The surface covered by this nanobody is a patch of β-strands and an adjoining loop on a topoisomerase II sequence from Chromatiaceae, possibly a single domain of the enzyme. It offers exposed backbone for hydrogen bonding, along with hydrophobic side chains flanked by arginines.

Target sequence: MQRYYFTLDIPASEYLRYYSGAAARALVKTHDGRTLSLPAVNLRRFVTNAGIRGTFCLTVDDDQRFVSLERQDHATPGVRA

Starting nanobody: QVQLVEYGGGSVQAGGYLRLSCVASGSVFKINEMGWYRQAPGKERELVASITRGGSTNYADSVKGRFTISRDNAKNTVYLQMNSLKPEDTAVYYCAAIIRGEVPTYYWGQGTQVTVSS

A model of the two together, with the target as the first chain:
């Protein structure tokens, strides 16, 4: 299992234009400097009227298969509220 | 974890040549593709050349016939031979390694400067 942390701030209009399609992918930059190509369907449950905002933890298995994506409620490693 | 280190950047005059190398270390058995990207000031990072584990290559149109990517699997190293260099090739060159899957992951080197003078 590998975990990746990244922050998104995608306005709702940008989400609808680029990320709402069934085959859409999001290129996300992780906090440690890597780039991931995430199937955008995994972001859909986090969409609000403000778009997608927050810090996320992505878990993938050793075969680079999606396991989970969770919003971090102000609990990013190394960050204190 | 994959780490990438670039070598071979520098300054040359137009029409010259340089050879870049990139050494991968760490979990290298997972890497499916390696390549070179470049970024000039004020521009977006663009693909220059890539090579798959099986040896298939892809080149940007702007470098076809001038640049050659190759790999040495025993050393986990890829090379970029850059011939007939032009001032528009001036950029920071980044090595990239790609681990493919449902969620592809891209690893980047720190970059090496290439400067081509008129």
């Amino acid at each position: 299992m590998q975990r990746y942390y990244f922050t998104l701030d995608i306005p709702a209009s940008e989400y609808l234009r680029y990320y709402s399609g069934a085959a859409a992918r999001a290129l996300v930059k992780t906090h440690d400097g890597r780039t991931l190509s995430l199937p955008a369907v995994n972001l859909r449950r986090f969409v609000t009227n403000a778009g997608i905002r927050g810090t996320f933890c992505l878990t993938v298995d050793d075969d680079q298969r999606f396991v989970s994506l969770e919003r971090q409620d102000h609990a990013t490693p190394g960050v204190r509220a | 974890q994959v780490q990438l280190v670039e070598y071979g950047g520098g300054s040359v005059q137009a029409g010259g040549y340089l050879r870049l190398s990139c050494v991968a270390s760490g979990s290298v058995f997972k890497i499916n593709e390696m390549g070179w990207y470049r970024q000039a000031p004020g521009k977006e990072r663009e693909l220059v050349a890539s090579i798959t584990r099986g040896g298939s290559t892809n080149y940007a149109d702007s470098v076809k016939g001038r640049f050659t990517i190759s790999r040495d699997n025993a050393k986990n190293t890829v090379y970029l031979q850059m011939n007939s260099l032009k001032p528009e090739d001036t950029a920071v060159y980044y090595c990239a390694a790609i681990i493919r899957g449902e969620v592809p992951t891209y690893y980047w080197g720190q970059g090496t400067q290439v400067t081509v003078s008129s």

Every structure and outcome here reflects how a prediction model saw the interface, and none was measured in a lab. Residues are numbered sequentially along each chain, without an antibody scheme.

The starting design relied on its third complementarity-determining loop, CDR3. Binder Glu102 and Val103 formed backbone hydrogen bonds with target Gln64, while binder Pro104 and Tyr106 paired with the target strand at Ser37 and Thr35. Binder Trp108, in the framework, also hydrogen-bonded to target Thr35. Each step mutated the best design so far, called the reference, and was compared with it.

Step 1 was Tyr106Phe, at a binder residue that lay against target Thr35 and bonded to its backbone. Predicted affinity decreased, and the complex could not be modelled with confidence. Phenylalanine lacks only the hydroxyl, which suggests that this group mattered, although the contacts did not show why.

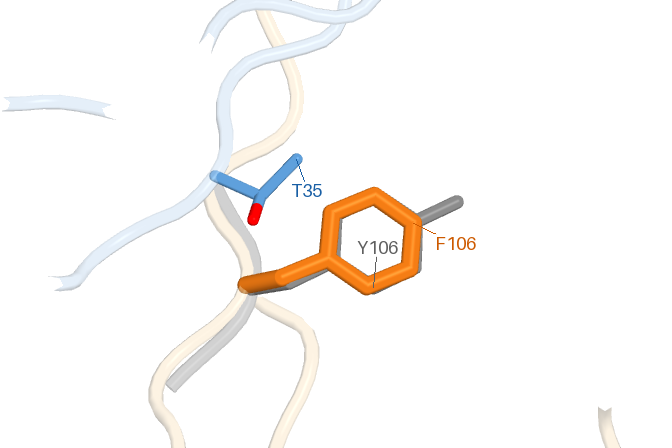
Tyr106Phe beside target Thr35, with the old side chain in gray, the new one in orange and the target in blue. Dashes in these pictures mark polar contacts in a single prediction; only those that persist from model to model count as bonds in the text.

In step 2, Val103Thr changed a binder side chain that nestled against target Val60 and Phe66. The mutation was computed to be strongly unfavorable, and no reliable pose emerged. Threonine has nearly the shape of valine, so the likely cost was placing a hydroxyl among hydrophobic neighbors.

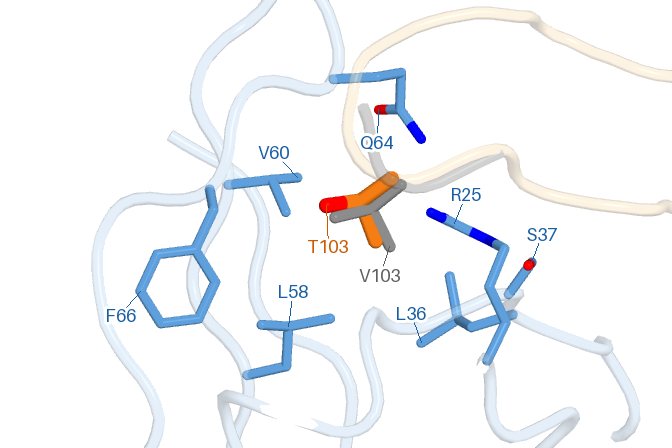
Val103Thr among target residues including Leu36, Leu58, Val60 and Phe66.

Step 3 combined Val103Leu/Tyr106Leu, altering the valine on target Val60 and Phe66 and the tyrosine on target Thr35. Predicted affinity fell sharply, leaving the binder's placement uncertain. Leucine may have been too bulky at 103 or a poor substitute for the ring at 106, but the effects could not be separated.

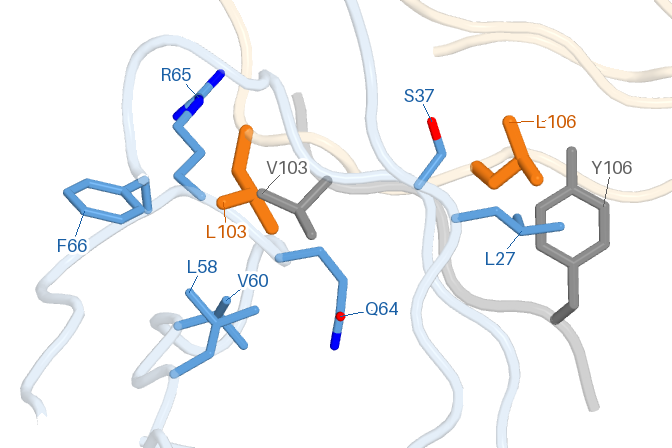
Val103Leu/Tyr106Leu, shown with target Leu58, Val60, Gln64 and Phe66.

Arg100Ile, in step 4, replaced a binder arginine that only grazed target Gln64. It was computed to be highly unfavorable and gave no dependable model of the complex. So faint a contact does not explain so large a loss, and an effect on the loop's shape is one possibility.

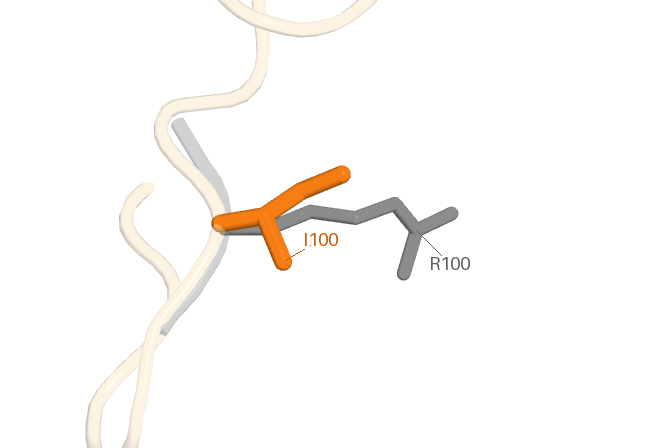
Arg100Ile, with no target residue near enough to be drawn.

Step 5 tried Arg100Gly at the same position on the fringe of target Gln64. Predicted affinity decreased, though less than with isoleucine, and the pose was again uncertain. Glycine may have made the loop too flexible.

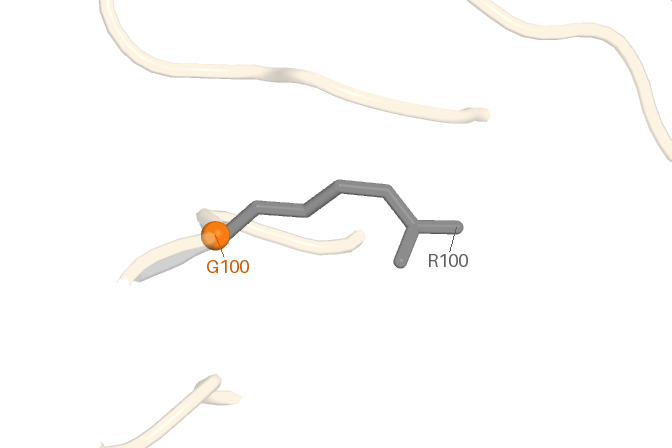
Arg100Gly, with no target residue within drawing range.

Step 6 reversed a charge with Glu102Arg. The binder's glutamate had rested on target Phe66 and hydrogen-bonded to its backbone, while its own backbone bonded to target Arg25 and Gln64. The result was a large decrease in predicted affinity, with no trustworthy pose. An arginine side chain cannot accept hydrogen bonds as a carboxylate does, and target Arg25 and Arg65 may have repelled it.

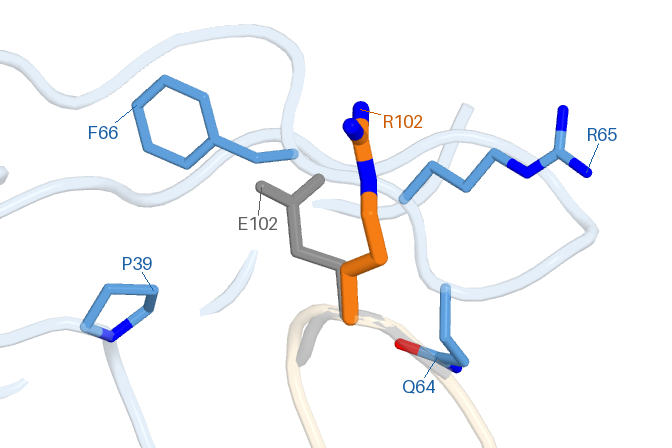
Glu102Arg near target Pro39, Gln64, Arg65 and Phe66.

In step 7, Thr105Ile replaced a binder threonine that touched target Tyr4 and Leu36 and hydrogen-bonded to Gln64. This was computed to be favorable, and the variant became the reference. Isoleucine gave up the hydrogen bond but kept both packing partners and reached target Arg34, which also gained a hydrogen bond from binder Gln1. A nonpolar side chain probably suited the aromatic and aliphatic surface better.

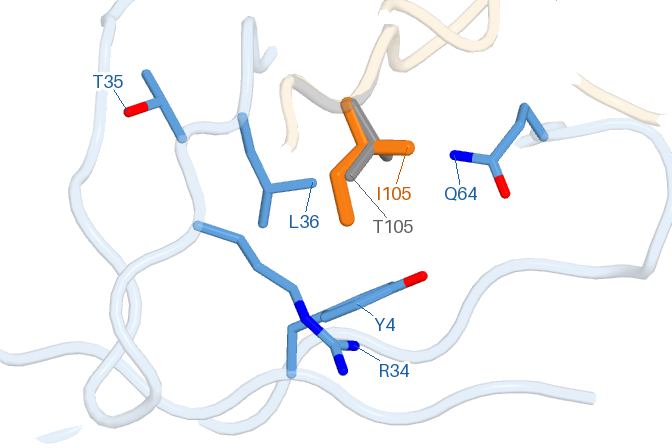
Thr105Ile with target Tyr4, Arg34, Leu36 and Gln64.

Step 8, Tyr106Lys, exchanged the binder's ring on target Thr35 for a flexible, charged chain. Predicted affinity dropped steeply, and the binder could not be placed reliably. Beyond losing the ring, the mutation may have brought a positive charge too near target Arg34.

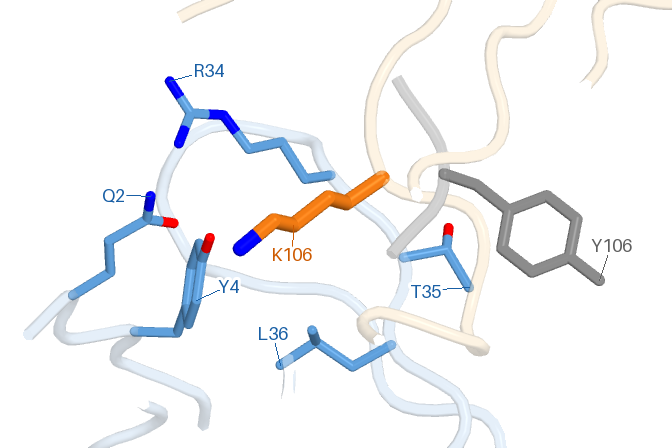
Tyr106Lys laid onto the earlier design's pose, with target Tyr4, Arg34, Thr35 and Leu36.

Step 9 introduced Pro104Thr where the binder's proline leaned on target Ser37 and shared a backbone hydrogen bond with it. Predicted affinity increased, so Thr104 joined Ile105 in the reference. The backbone bond survived without the packing, and binder Glu102 gained a contact with target Pro39. Threonine favors extended backbones, which may have helped the loop settle along the target strand.

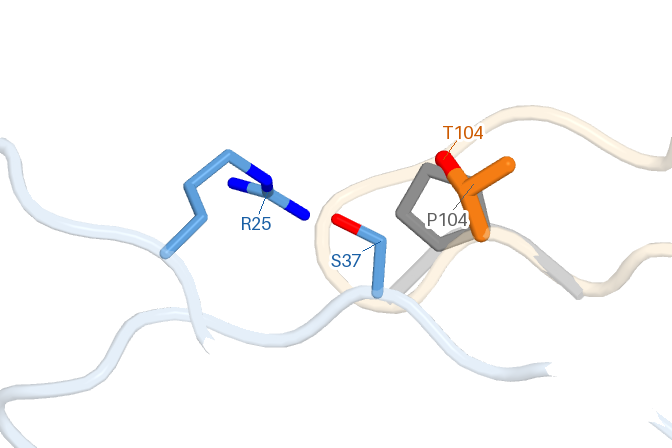
Pro104Thr beside target Arg25 and Ser37.

Gly101Pro/Ile105Val made up step 10. The binder's glycine had brushed target Arg25 and Gln64, and its isoleucine by then packed against just Tyr4 and Leu36. The pair was computed to be very unfavorable, and no convincing pose was found. Proline might have blocked a backbone turn that glycine allowed, but this step alone could not assign the blame.

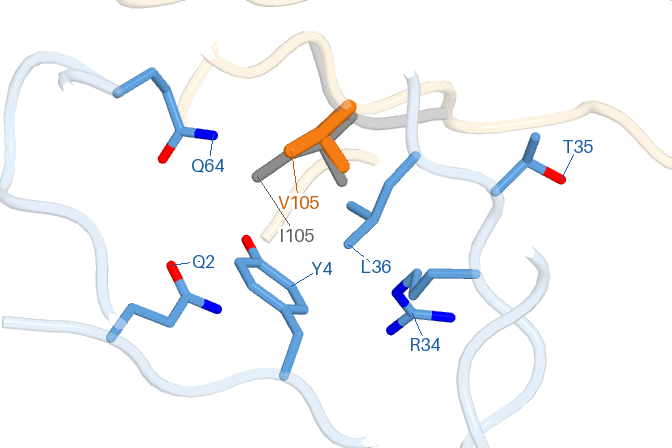
Ile105Val, one mutation of the pair, with target Tyr4, Arg34, Leu36 and Gln64.

Step 11, Glu102Leu/Tyr106Trp, changed the binder glutamate that contacted target Arg25, Pro39, Gln64 and Phe66, together with the tyrosine on target Thr35. Predicted affinity went down. Tryptophan preserved the tyrosine's contacts, whereas leucine kept only the backbone bond to Arg25. That points toward position 102 as the source of the loss, though neither mutation was tested alone.

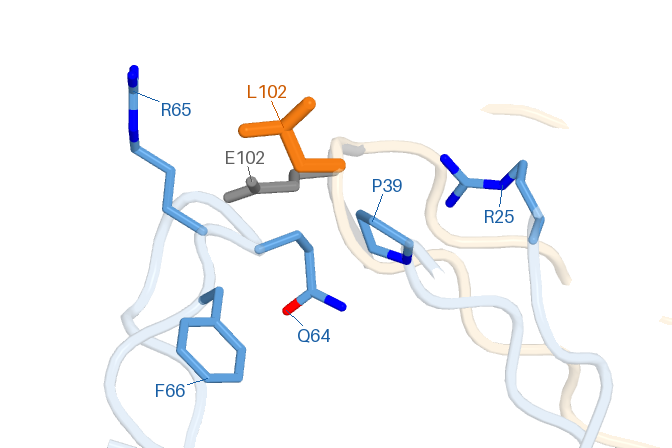
The Glu102Leu mutation of the pair, with target Arg25, Pro39, Gln64 and Phe66.

Step 12 paired Arg100Tyr/Ile105Val, replacing the binder arginine that skimmed target Gln64 and the isoleucine on target Tyr4 and Leu36. The combination was computed to be favorable, and both mutations entered the reference. Each new residue made the same contacts as its predecessor, so the gain had no visible cause and neither can take the credit. Valine was evidently acceptable at 105 in this setting, making proline the likelier problem in step 10.

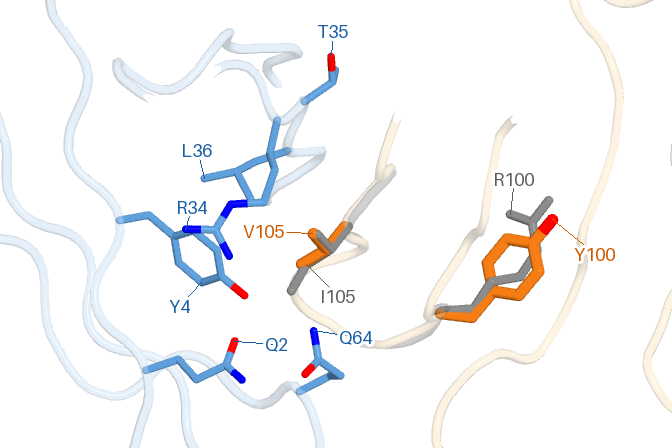
Arg100Tyr/Ile105Val, shown with target Tyr4, Arg34, Leu36 and Gln64.

In step 13, Glu102Gly/Thr104Val removed the binder side chain lying on target Pro39 and Phe66 and altered the residue paired with target Ser37. Predicted affinity decreased. Val104 kept its backbone bond, and binder Val103 gained a contact with target Leu36. Gly102 still bonded to Arg25 and Gln64 but lost Pro39 and Phe66, a plausible cause that the double mutation could not isolate.

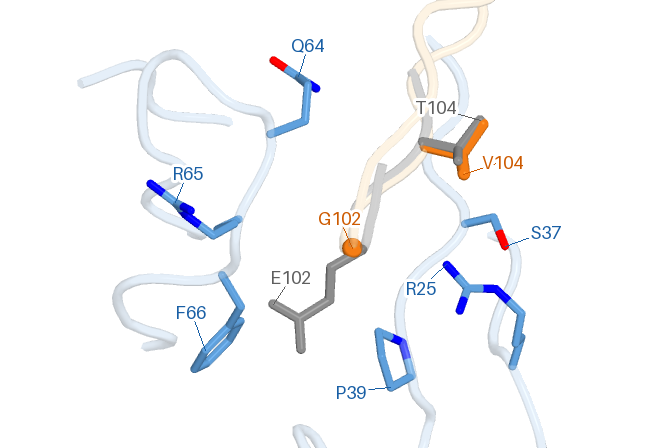
Glu102Gly/Thr104Val with target Arg25, Ser37, Pro39, Gln64 and Phe66.

Step 14 was Tyr106Ser, which put a small polar residue in place of the binder's ring against target Thr35. It was computed to be unfavorable. Serine held the backbone hydrogen bond but no longer packed against the threonine. Taken with the phenylalanine result, this suggests that neither a ring nor a hydroxyl alone could replace tyrosine.

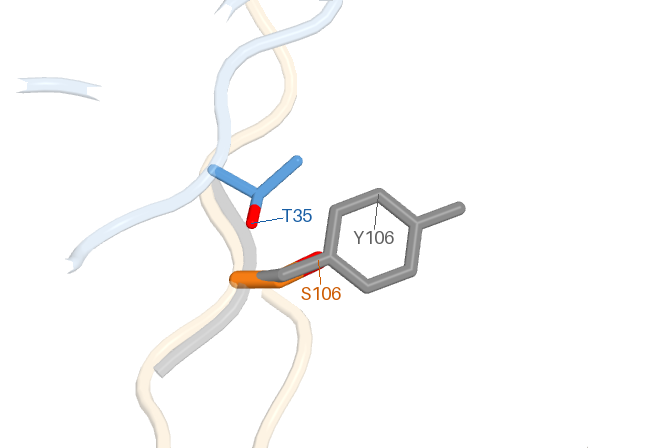
Tyr106Ser next to target Thr35.

Glu102Asp, in step 15, shortened the binder side chain that reached target Pro39 and Phe66 while keeping its charge. Predicted affinity declined. Aspartate retained the hydrogen bonds but packed against target Arg65 instead, and binder Val103 traded target Phe66 for Leu36. Charge alone was apparently insufficient without glutamate's extra methylene.

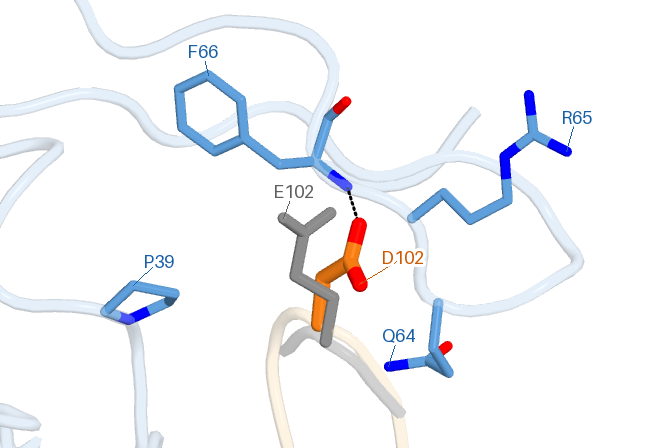
Glu102Asp among target Pro39, Gln64, Arg65 and Phe66.

Step 16 tested Tyr107Glu, at a binder tyrosine that lay against target Arg34 and hydrogen-bonded to it. Predicted affinity was essentially unchanged, and the reference kept its tyrosine. Glutamate also packed against Arg34 and formed a salt bridge with it. The cost of stripping water from the charges may have offset their attraction.

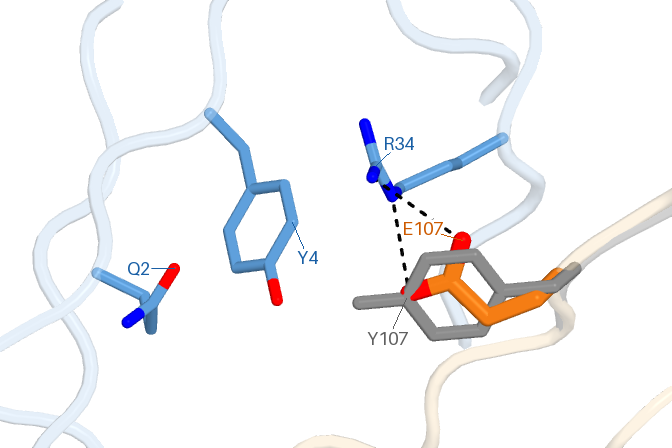
Tyr107Glu with target Gln2, Tyr4 and Arg34.

In step 17, Glu102Ser replaced the binder's glutamate on target Pro39 and Phe66 with a short, neutral side chain. The mutation was computed to be unfavorable. Serine made hydrogen bonds with target Arg25, Gln64 and Phe66 but lost the packing on Pro39 and Phe66. As with aspartate, hydrogen bonding seemed unable to make up for a shorter reach.

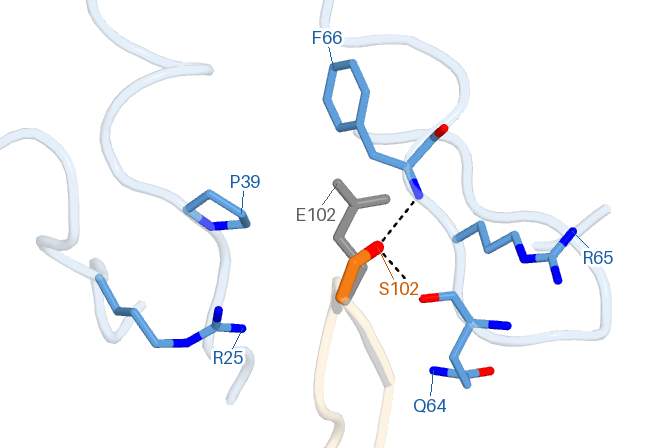
Glu102Ser near target Arg25, Pro39, Gln64 and Phe66.

Step 18 brought Ile99Phe/Tyr107Asp, changing the binder isoleucine that rested on target Gln64 and the tyrosine on target Arg34. The pair was computed to be about neutral and was not kept. Phenylalanine still touched Gln64, aspartate packed and formed a salt bridge with Arg34, and binder Gln1 gained packing on that arginine. Both swaps may have been even trades, or their effects may have cancelled.

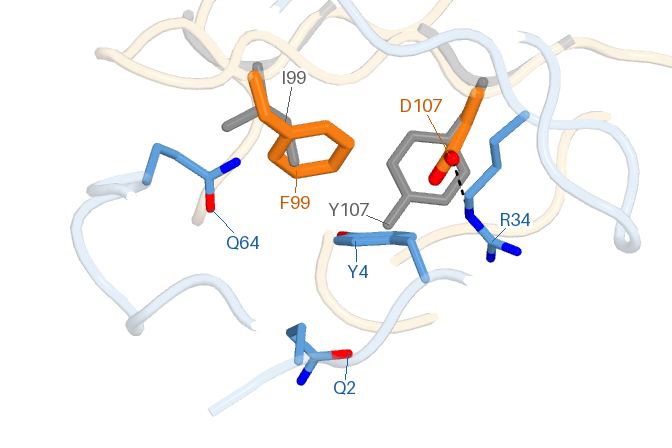
Ile99Phe/Tyr107Asp with target Gln2, Tyr4, Arg34 and Gln64.

The best design was the reference from step 12, carrying Arg100Tyr/Pro104Thr/Thr105Val relative to the start. Its predicted affinity was far higher than the starting design's, and its interface was modelled with confidence.

Final nanobody: QVQLVEYGGGSVQAGGYLRLSCVASGSVFKINEMGWYRQAPGKERELVASITRGGSTNYADSVKGRFTISRDNAKNTVYLQMNSLKPEDTAVYYCAAIIYGEVTVYYWGQGTQVTVSS

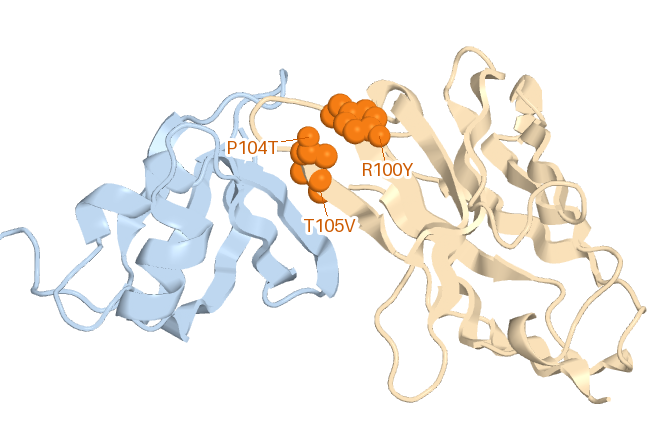
The whole final complex, with the target in pale blue, the binder in pale orange and the side chains of Arg100Tyr/Pro104Thr/Thr105Val as orange spheres.

For this target, the predictions favored an extended CDR3 whose backbone paired with target Thr35, Ser37 and Gln64, with binder positions 102 to 107 carrying most of the interface. They preferred glutamate at 102, long enough to pack on target Pro39 and Phe66 while hydrogen bonding, and valine at 103 against target Leu58, Val60 and Phe66. Threonine was favored over proline at 104, a branched hydrophobic residue at 105 over target Tyr4 and Leu36, and tyrosine at 106 on target Thr35. Binder position 107 could meet target Arg34 with either tyrosine or an acid.

The predictions argued against a positive charge or a short side chain at binder positions 102 and 106, a polar group at 103 and, less certainly, proline at 101. Position 100 accommodated arginine or tyrosine but fared poorly with isoleucine or glycine, so even a residue that hardly met the target called for care.